# Fitting a nanobody to an Enterococcus iron-sulfur cluster biosynthesis protein

The target is an iron-sulfur cluster biosynthesis family protein from Enterococcus: MRILLDEAAKAKLLSYLGSDKVLLLTFEDGVGPYSQHAMIHMQTQFSINIISSKMEKNDYNEKIPSEIGDFWIKGYSKEELQEELRIKFNPRLSTFSLSGEGGMIDDNLGLIDFTKN

The starting nanobody, numbered sequentially along its chain, is: EVQLVESGGGLVQAGGSLRLSCAASGFISNILAMTWYRQAPGKEREWVAAILSTGSAVYADSVKGRFTISRDNSKNTVYLQMNSLKPEDTAVYYCNVVKRKGSYGVESYWGQGTQVTVSS

Predicted starting complex, target first:
Amino acid sequence: MRILLDEAAKAKLLSYLGSDKVLLLTFEDGVGPYSQHAMIHMQTQFSINIISSKMEKNDYNEKIPSEIGDFWIKGYSKEELQEELRIKFNPRLSTFSLSGEGGMIDDNLGLIDFTKN
Amino acid sequence: EVQLVESGGGLVQAGGSLRLSCAASGFISNILAMTWYRQAPGKEREWVAAILSTGSAVYADSVKGRFTISRDNSKNTVYLQMNSLKPEDTAVYYCNVVKRKGSYGVESYWGQGTQVTVSS
């Protein structure tokens, strides 16, 4: 599996990164410390999260490489993903999207920085 | 260590122009992106514009068409040309540089900021 980023997505995400930062691609199923929603009907929703390297990521046991670094995932959430993933950013709407070779997965992919003061 | 130093801020009337510069005090290899942020008093830091190692530039909607980001690769210097300035552009402007570190990581450098004040 791999994640491709458009130029806008790279530009937006890179400034959140650093040597002490970890990228997550979180399946929003209510499991783990970084899922913001408990999904009742298992709609495919994800979020991009920034956490510190000191923060817990016990549920995040698999990773997907990208040109800006690895995205850690809850391994079972790969059943909702595809082999070639694309993350795009729309600067006008300030939203991300996630798609794969089979089409759109999540057209309203949020960014949550858990390291923010 | 490497420091980023912003310059070119100041007081300007609405409709005016300023050019910000951000220069590194030392060598930075494998740069992925150089980014301008701004922060007004009592507000969160806002992403403004970035230039990628490919030369591609991306802008926040609020500044598109008025601001131009560019870089001088030979000097590791990034510029922000700000035209048609508005009072809403009043902020401290920060430079950020992100470089590749190993296979899995990046390093981030921040400047101390330069004040831009746009009077009506």

All structures and binding outcomes here are computed predictions, and none has been checked by experiment.

## The CDR loops and the target's helix

Does binding survive T54N/R100G in the nanobody intact? No, it is predicted to weaken. In the parent, the best design so far, T54 hydrogen-bonds to target E7 and R100 to the backbone of target E67. Glycine has no side chain to reach across, and asparagine may fit E7 differently, but the mutant has no reliable pose to show which swap matters.

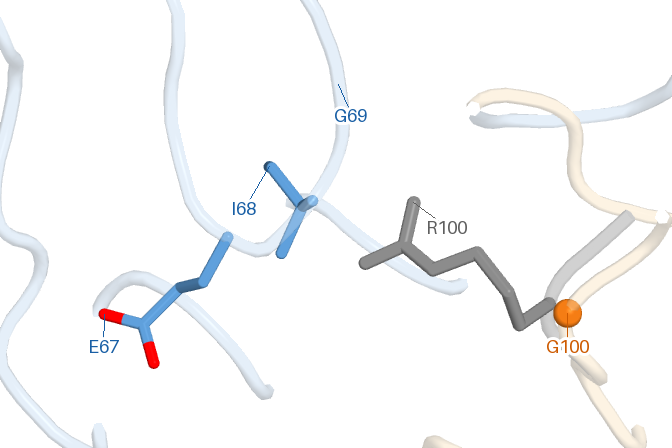
R100G overlaid on the parent's pose near target E67, I68 and G69, with the old side chain gray, the new one orange and target residues blue. The close-ups each come from a single predicted structure, whose polar contacts are dashed; the discussion ignores those that don't recur across predictions.

Briefly: A50K/R100G/Y104I and binding? The prediction is that they impair it. The parent's small A50 rests against target A11, where a long, charged lysine may not fit. The other swaps alter residues touching target E67 and D70, however, and the mutant's placement is too uncertain to separate these effects.

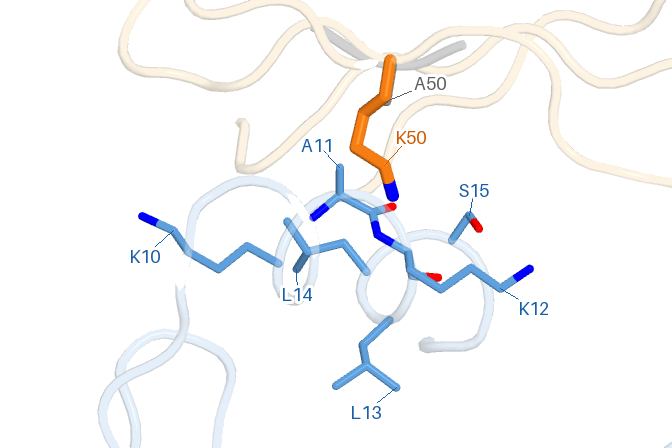
A50K overlaid on the parent's pose beside target residues K10 through S15.

Should Y104H/V106S go into the affinity-maturation round? No; the pair seems to undermine predicted binding severely. The parent's Y104 lies against target D70, while V106 packs against target L17 and G18 and shares a backbone hydrogen bond with S19. The mutant finds no convincing pose, perhaps partly because serine offers the target's leucine little nonpolar surface.

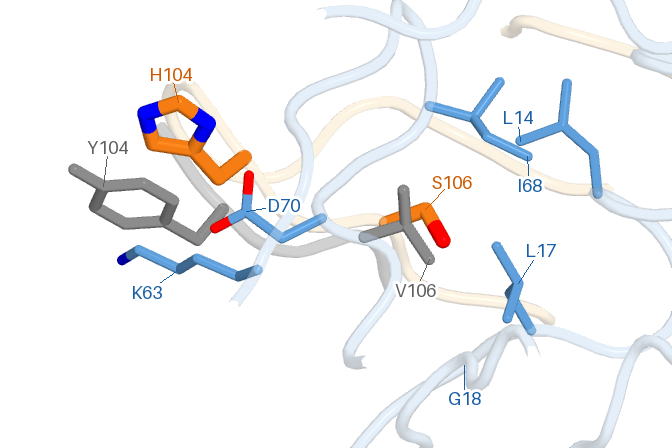
Y104H/V106S with target residues including L17, G18, K63 and D70.

Does binding come through L52Y/T54R/N96F intact? No, it weakens in the model, leaving no dependable pose. The parent's L52 sits on E7, K10 and A11 of the target's helix, T54 bonds to that same E7, and N96 grazes target S15. All three replacements are larger, so crowding is a plausible cause.

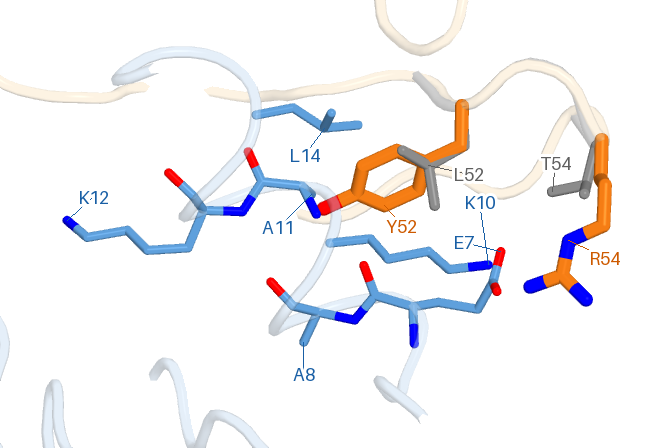
L52Y/T54R overlaid on the parent's pose near target E7, K10 and A11.

What does A33L/S56T/Y59V do to binding? It sharply impairs it in the prediction, and the starting design remains the parent. There, A33 touches target L14, S56 hydrogen-bonds to target E7, and Y59 just brushes target P91. Extra bulk at 33 or 56 could push the helix away, though the mutant cannot be placed well enough to tell.

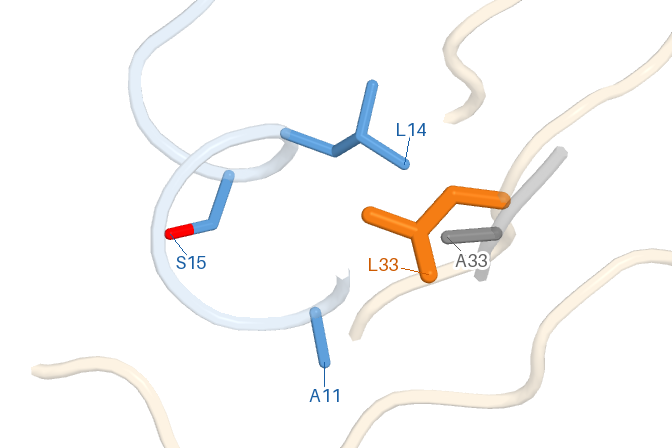
A33L beside target A11, L14 and S15.

## CDR3 and the surface around target K63 and S19

Should T54S/Y104E/S108D go forward? Yes; the trio seems to boost predicted binding greatly, and this mutant becomes the parent. S54 keeps the hydrogen bond to target E7. E104 still lies against target D70, as tyrosine does, but adds a backbone-to-backbone hydrogen bond with it and a salt bridge to target K63, at the price of bringing two negative charges close. Where S108 only skims target L17 and G18, D108 packs against G18 and hydrogen-bonds to both the side chain and backbone of target S19.

The pose also shifts. Binder L32 gains contact with target I68, and binder R100 adds contacts with target S66 and E67, while binder A33, T35 and Y37 give up contacts with the helix. The new polar bonds probably help, but no single swap can claim the gain.

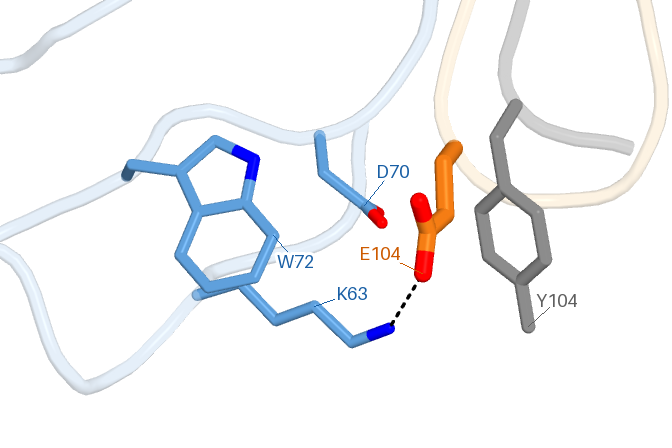
Y104E with target K63, D70 and W72.

Does binding survive L52V/R100I/D108H intact? No, it is predicted to weaken drastically, with no trustworthy pose. Histidine removes the D108 carboxylate that bonds to target S19. Meanwhile, valine shortens the side chain resting on target E7 and A11, and isoleucine cannot copy arginine's bonds to the target backbone at S66 and E67. Any of these could contribute.

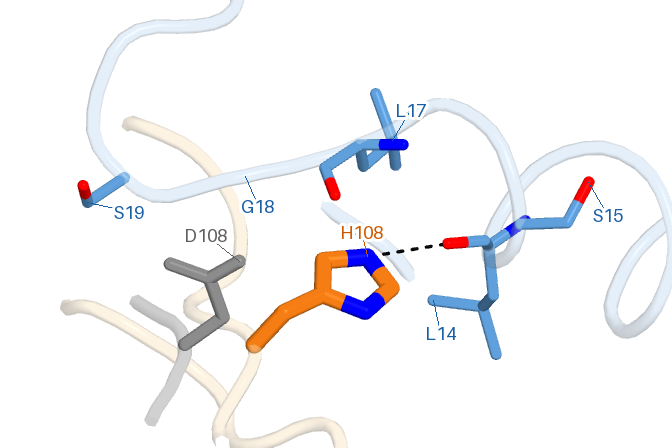
D108H near target L17, G18 and S19.

## CDR2 and CDR1

In short, how does A57T affect binding? It has essentially no predicted effect, and the parent keeps its alanine. Neither residue makes a lasting contact with the target, which may be why the extra bulk and hydroxyl matter so little.

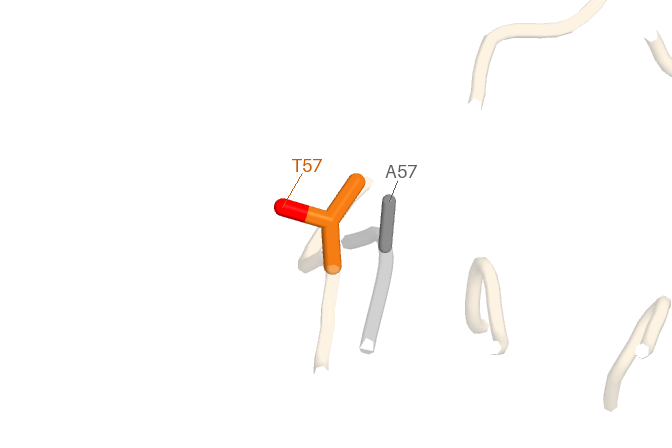
A57T, with no target residue close enough to draw.

Does L52E/E107H belong in the affinity-maturation round? No; it appears to undermine modelled binding badly, and no clear pose emerges. The parent's L52 lies on target E7 and A11, so glutamate would trade a nonpolar contact for a negative charge beside another. That looks like the likelier problem, since binder E107 hardly reaches target S19, but the swaps are not separated.

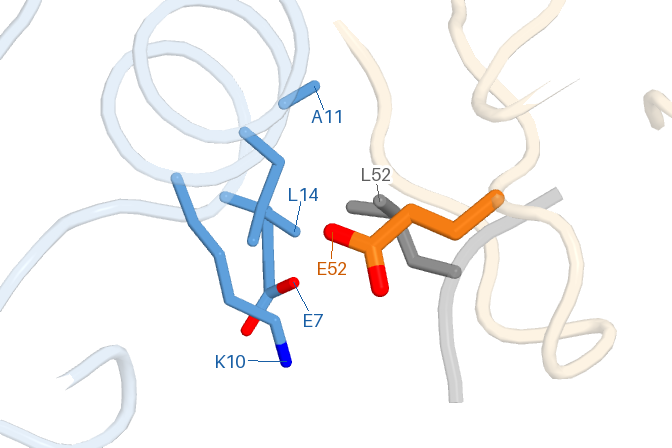
L52E facing target E7, K10, A11 and L14.

Does binding withstand L32Y? No, predicted binding falls steeply, and this swap alone leaves the nanobody without a reliable pose. The parent's L32 nestles against target L14 and I68, both aliphatic. Tyrosine's rigid ring and polar tip are probably a poor match for a spot that accommodates leucine.

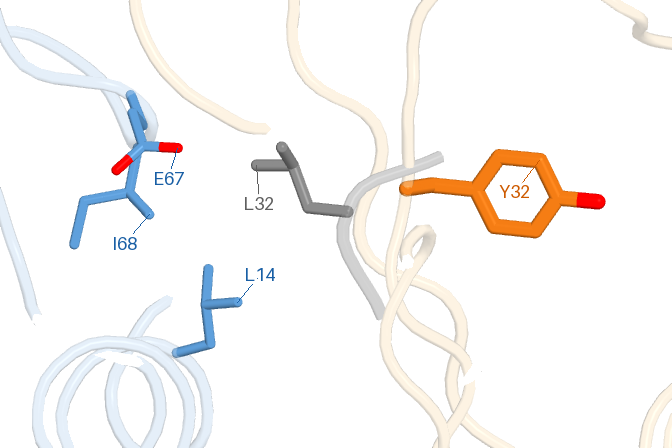
L32Y overlaid on the parent's pose beside target L14, E67 and I68.

## CDR3 along the target's loops

Briefly: E107R and binding? It impairs it, according to the model. Both glutamate and arginine only graze target S19, although binder R100 loses its packing against target E67 in the mutant. The charge reversal may disturb CDR3 indirectly, but the contacts at 107 do not explain the result.

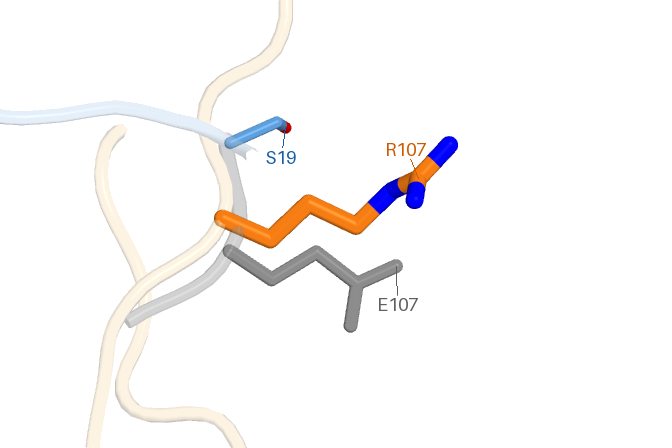
E107R beside target S19.

Should R100H/S103Y be carried forward? No; the pair seems to undermine predicted binding heavily. The parent's R100 bonds to the backbone of target S66 and E67 and rests on E67 and I68, while S103 skims target G69 and D70. Rings may be hard to accommodate at either position, though the mutant gives no firm pose to inspect.

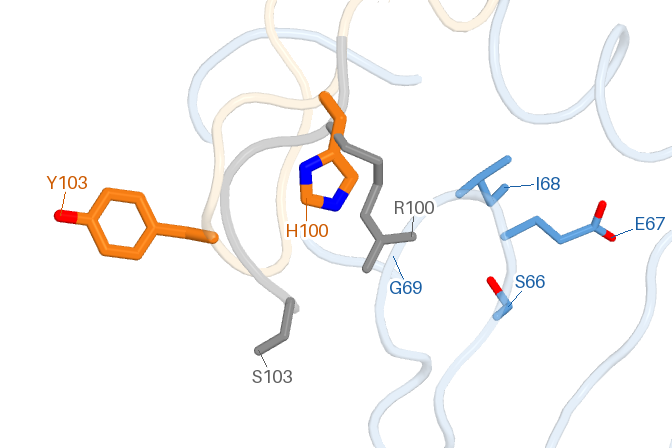
R100H/S103Y along target S66, E67, I68 and G69.

Does binding survive R100L intact? Yes, and it is predicted to improve, making this the new parent. Leucine gives up arginine's hydrogen bonds and its contact with target E67, keeping only the packing against target I68. Those bonds are evidently dispensable, perhaps because they do not repay the cost of pulling a charged group out of water. Glycine, isoleucine and histidine appear here only alongside other swaps, so their poorer outcomes do not show a need for arginine.

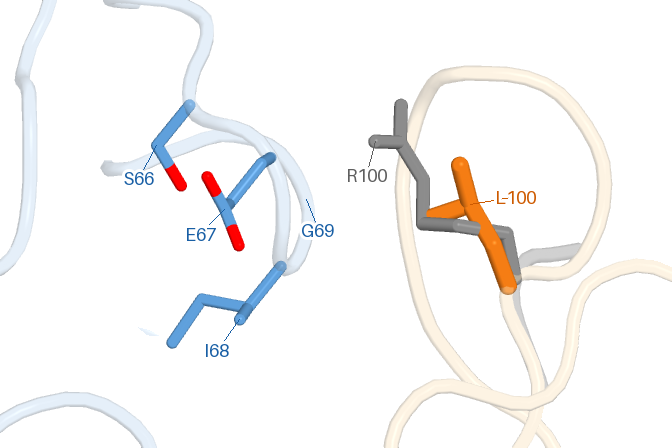
R100L along target S66, E67, I68 and G69.

What does S54V/S103Y mean for binding? A large predicted loss, with no credible pose. Valine lacks the hydroxyl that lets binder S54 bond to target E7, and tyrosine adds bulk where S103 brushes target G69 and D70. Both mutants containing S103Y fare badly, which casts suspicion on it without isolating it.

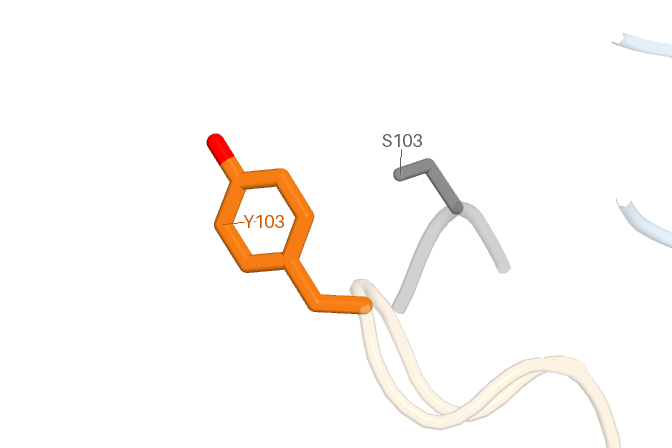
S103Y overlaid on the parent's pose, with no target residue near enough to draw.

Should G105Q/D108L go into affinity maturation? No; it seems to undermine computed binding severely, and the pose becomes uncertain. The parent's G105 scarcely meets target G69, whereas D108 sits against target G18 and hydrogen-bonds to S19. Leucine's side chain cannot make such bonds, which makes it the likelier cause.

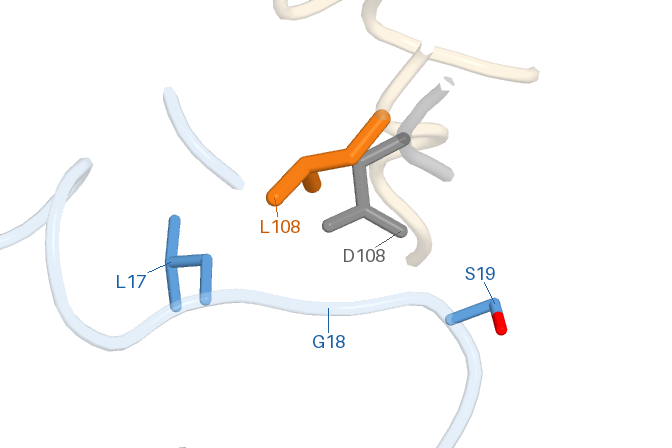
D108L beside target L17, G18 and S19.

Does binding come through V98K/S103G intact? Yes, and it improves in the prediction, so both swaps join the parent. V98 hardly reaches target L14, but lysine packs against it and hydrogen-bonds to the backbone of target L17. A long hydrocarbon stem with an amine tip suits that double job. G103, like serine, only skims target G69 and D70, and binder L32 loses its contact with target I68. The new contacts point to lysine, though glycine's flexibility could also help.

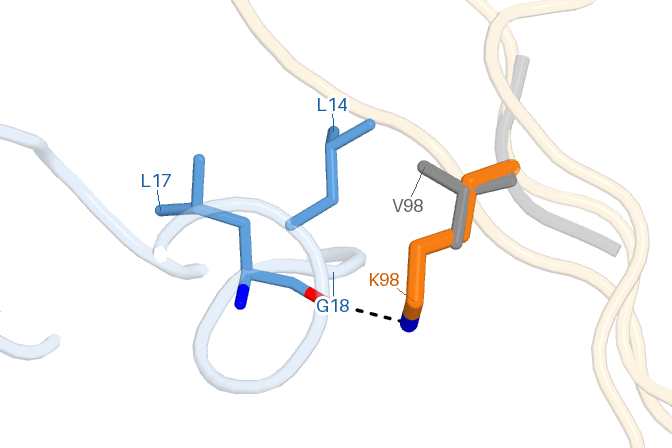
V98K with target L14, L17 and G18.

Briefly: E104I/D108A and binding? They are expected to impair it. I104 retains the backbone bond and packing with target D70 but loses the salt bridge to target K63. A108 keeps only the bond from its own backbone to target S19 and no longer rests on target G18. Since the binder's backbone bonds persist, the loss suggests that one or both acidic side chains are useful.

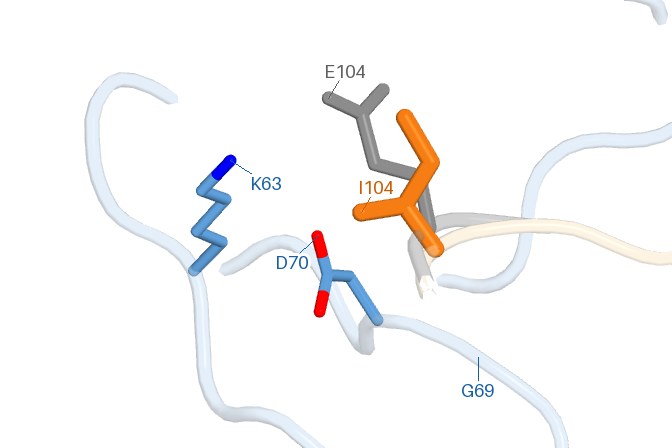
E104I with target K63, G69 and D70.

## The rim of the interface and target K63

Should S29D/G105R go into the affinity-maturation round? Yes; the pair seems to boost predicted binding, and the mutant becomes the parent. Binder position 29 has no stable target contact before or after, and R105 merely brushes target G69, as glycine does. Binder E104 even loses its packing against target D70, so the contacts leave this gain unexplained.

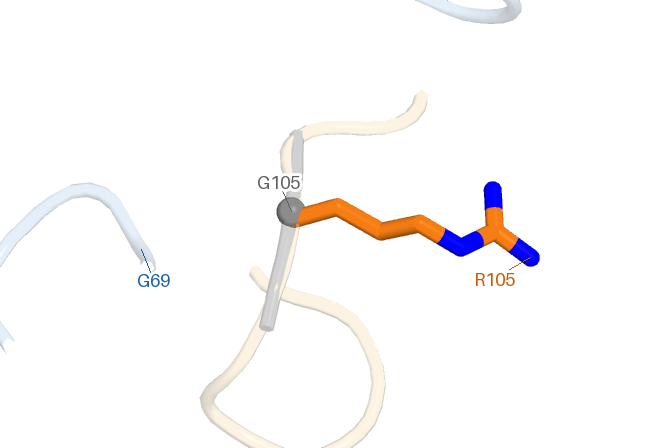
G105R beside target G69.

Does binding survive K98M/E104N intact? No, it is predicted to weaken, and the parent stands. The pose shifts, and M98 touches target L17 without lysine's hydrogen bond or its contact with target L14. N104 rests against target D70 but loses both the backbone bond to it and the salt bridge to target K63. Relieving the repulsion near D70 apparently does not make up for these losses.

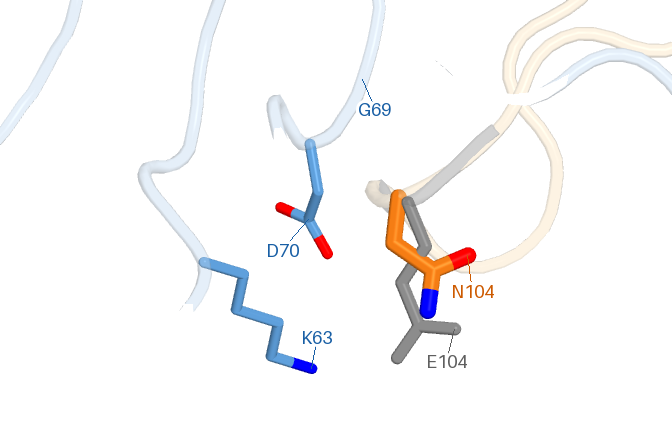
E104N with target K63, G69 and D70.

## The whole interface

The best design carries S29D/T54S/V98K/R100L/S103G/Y104E/G105R/S108D. It has a confidently modelled interface and is predicted to bind far better than the starting nanobody.

Its sequence is: EVQLVESGGGLVQAGGSLRLSCAASGFIDNILAMTWYRQAPGKEREWVAAILSSGSAVYADSVKGRFTISRDNSKNTVYLQMNSLKPEDTAVYYCNVKKLKGGERVEDYWGQGTQVTVSS

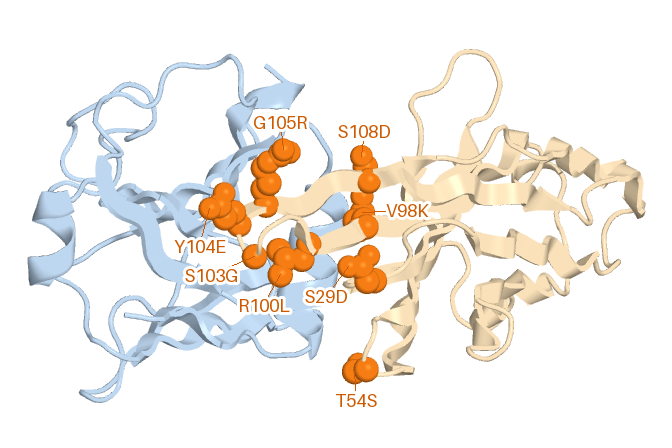
The final complex, with the target pale blue, the binder pale orange and side chains that differ from the start as orange spheres.

Along the target's helix, the predictions favor nonpolar contacts: binder L32 on target L14, L52 on target E7 and A11, V58 on target A11, and framework W47 on target S15. Small hydroxyl side chains at binder positions 54 and 56 supply hydrogen bonds to target E7.

In CDR3, they favor lysine at 98 to reach target L14 and the L17 backbone, leucine at 100 against target I68, and valine at 106 against target L17. Acidic residues suit 104 and 108, with glutamate pairing with target K63 and aspartate bonding to target S19. Of the adopted swaps, only R100L is tested alone.

The predictions argue directly against tyrosine at binder position 32 and arginine at 107. With less certainty, because the swaps come in groups, they also discourage adding bulk or charge at 33, 50 and 52, placing a large ring at 103, and removing the hydroxyl at 54 or the acids at 104 and 108.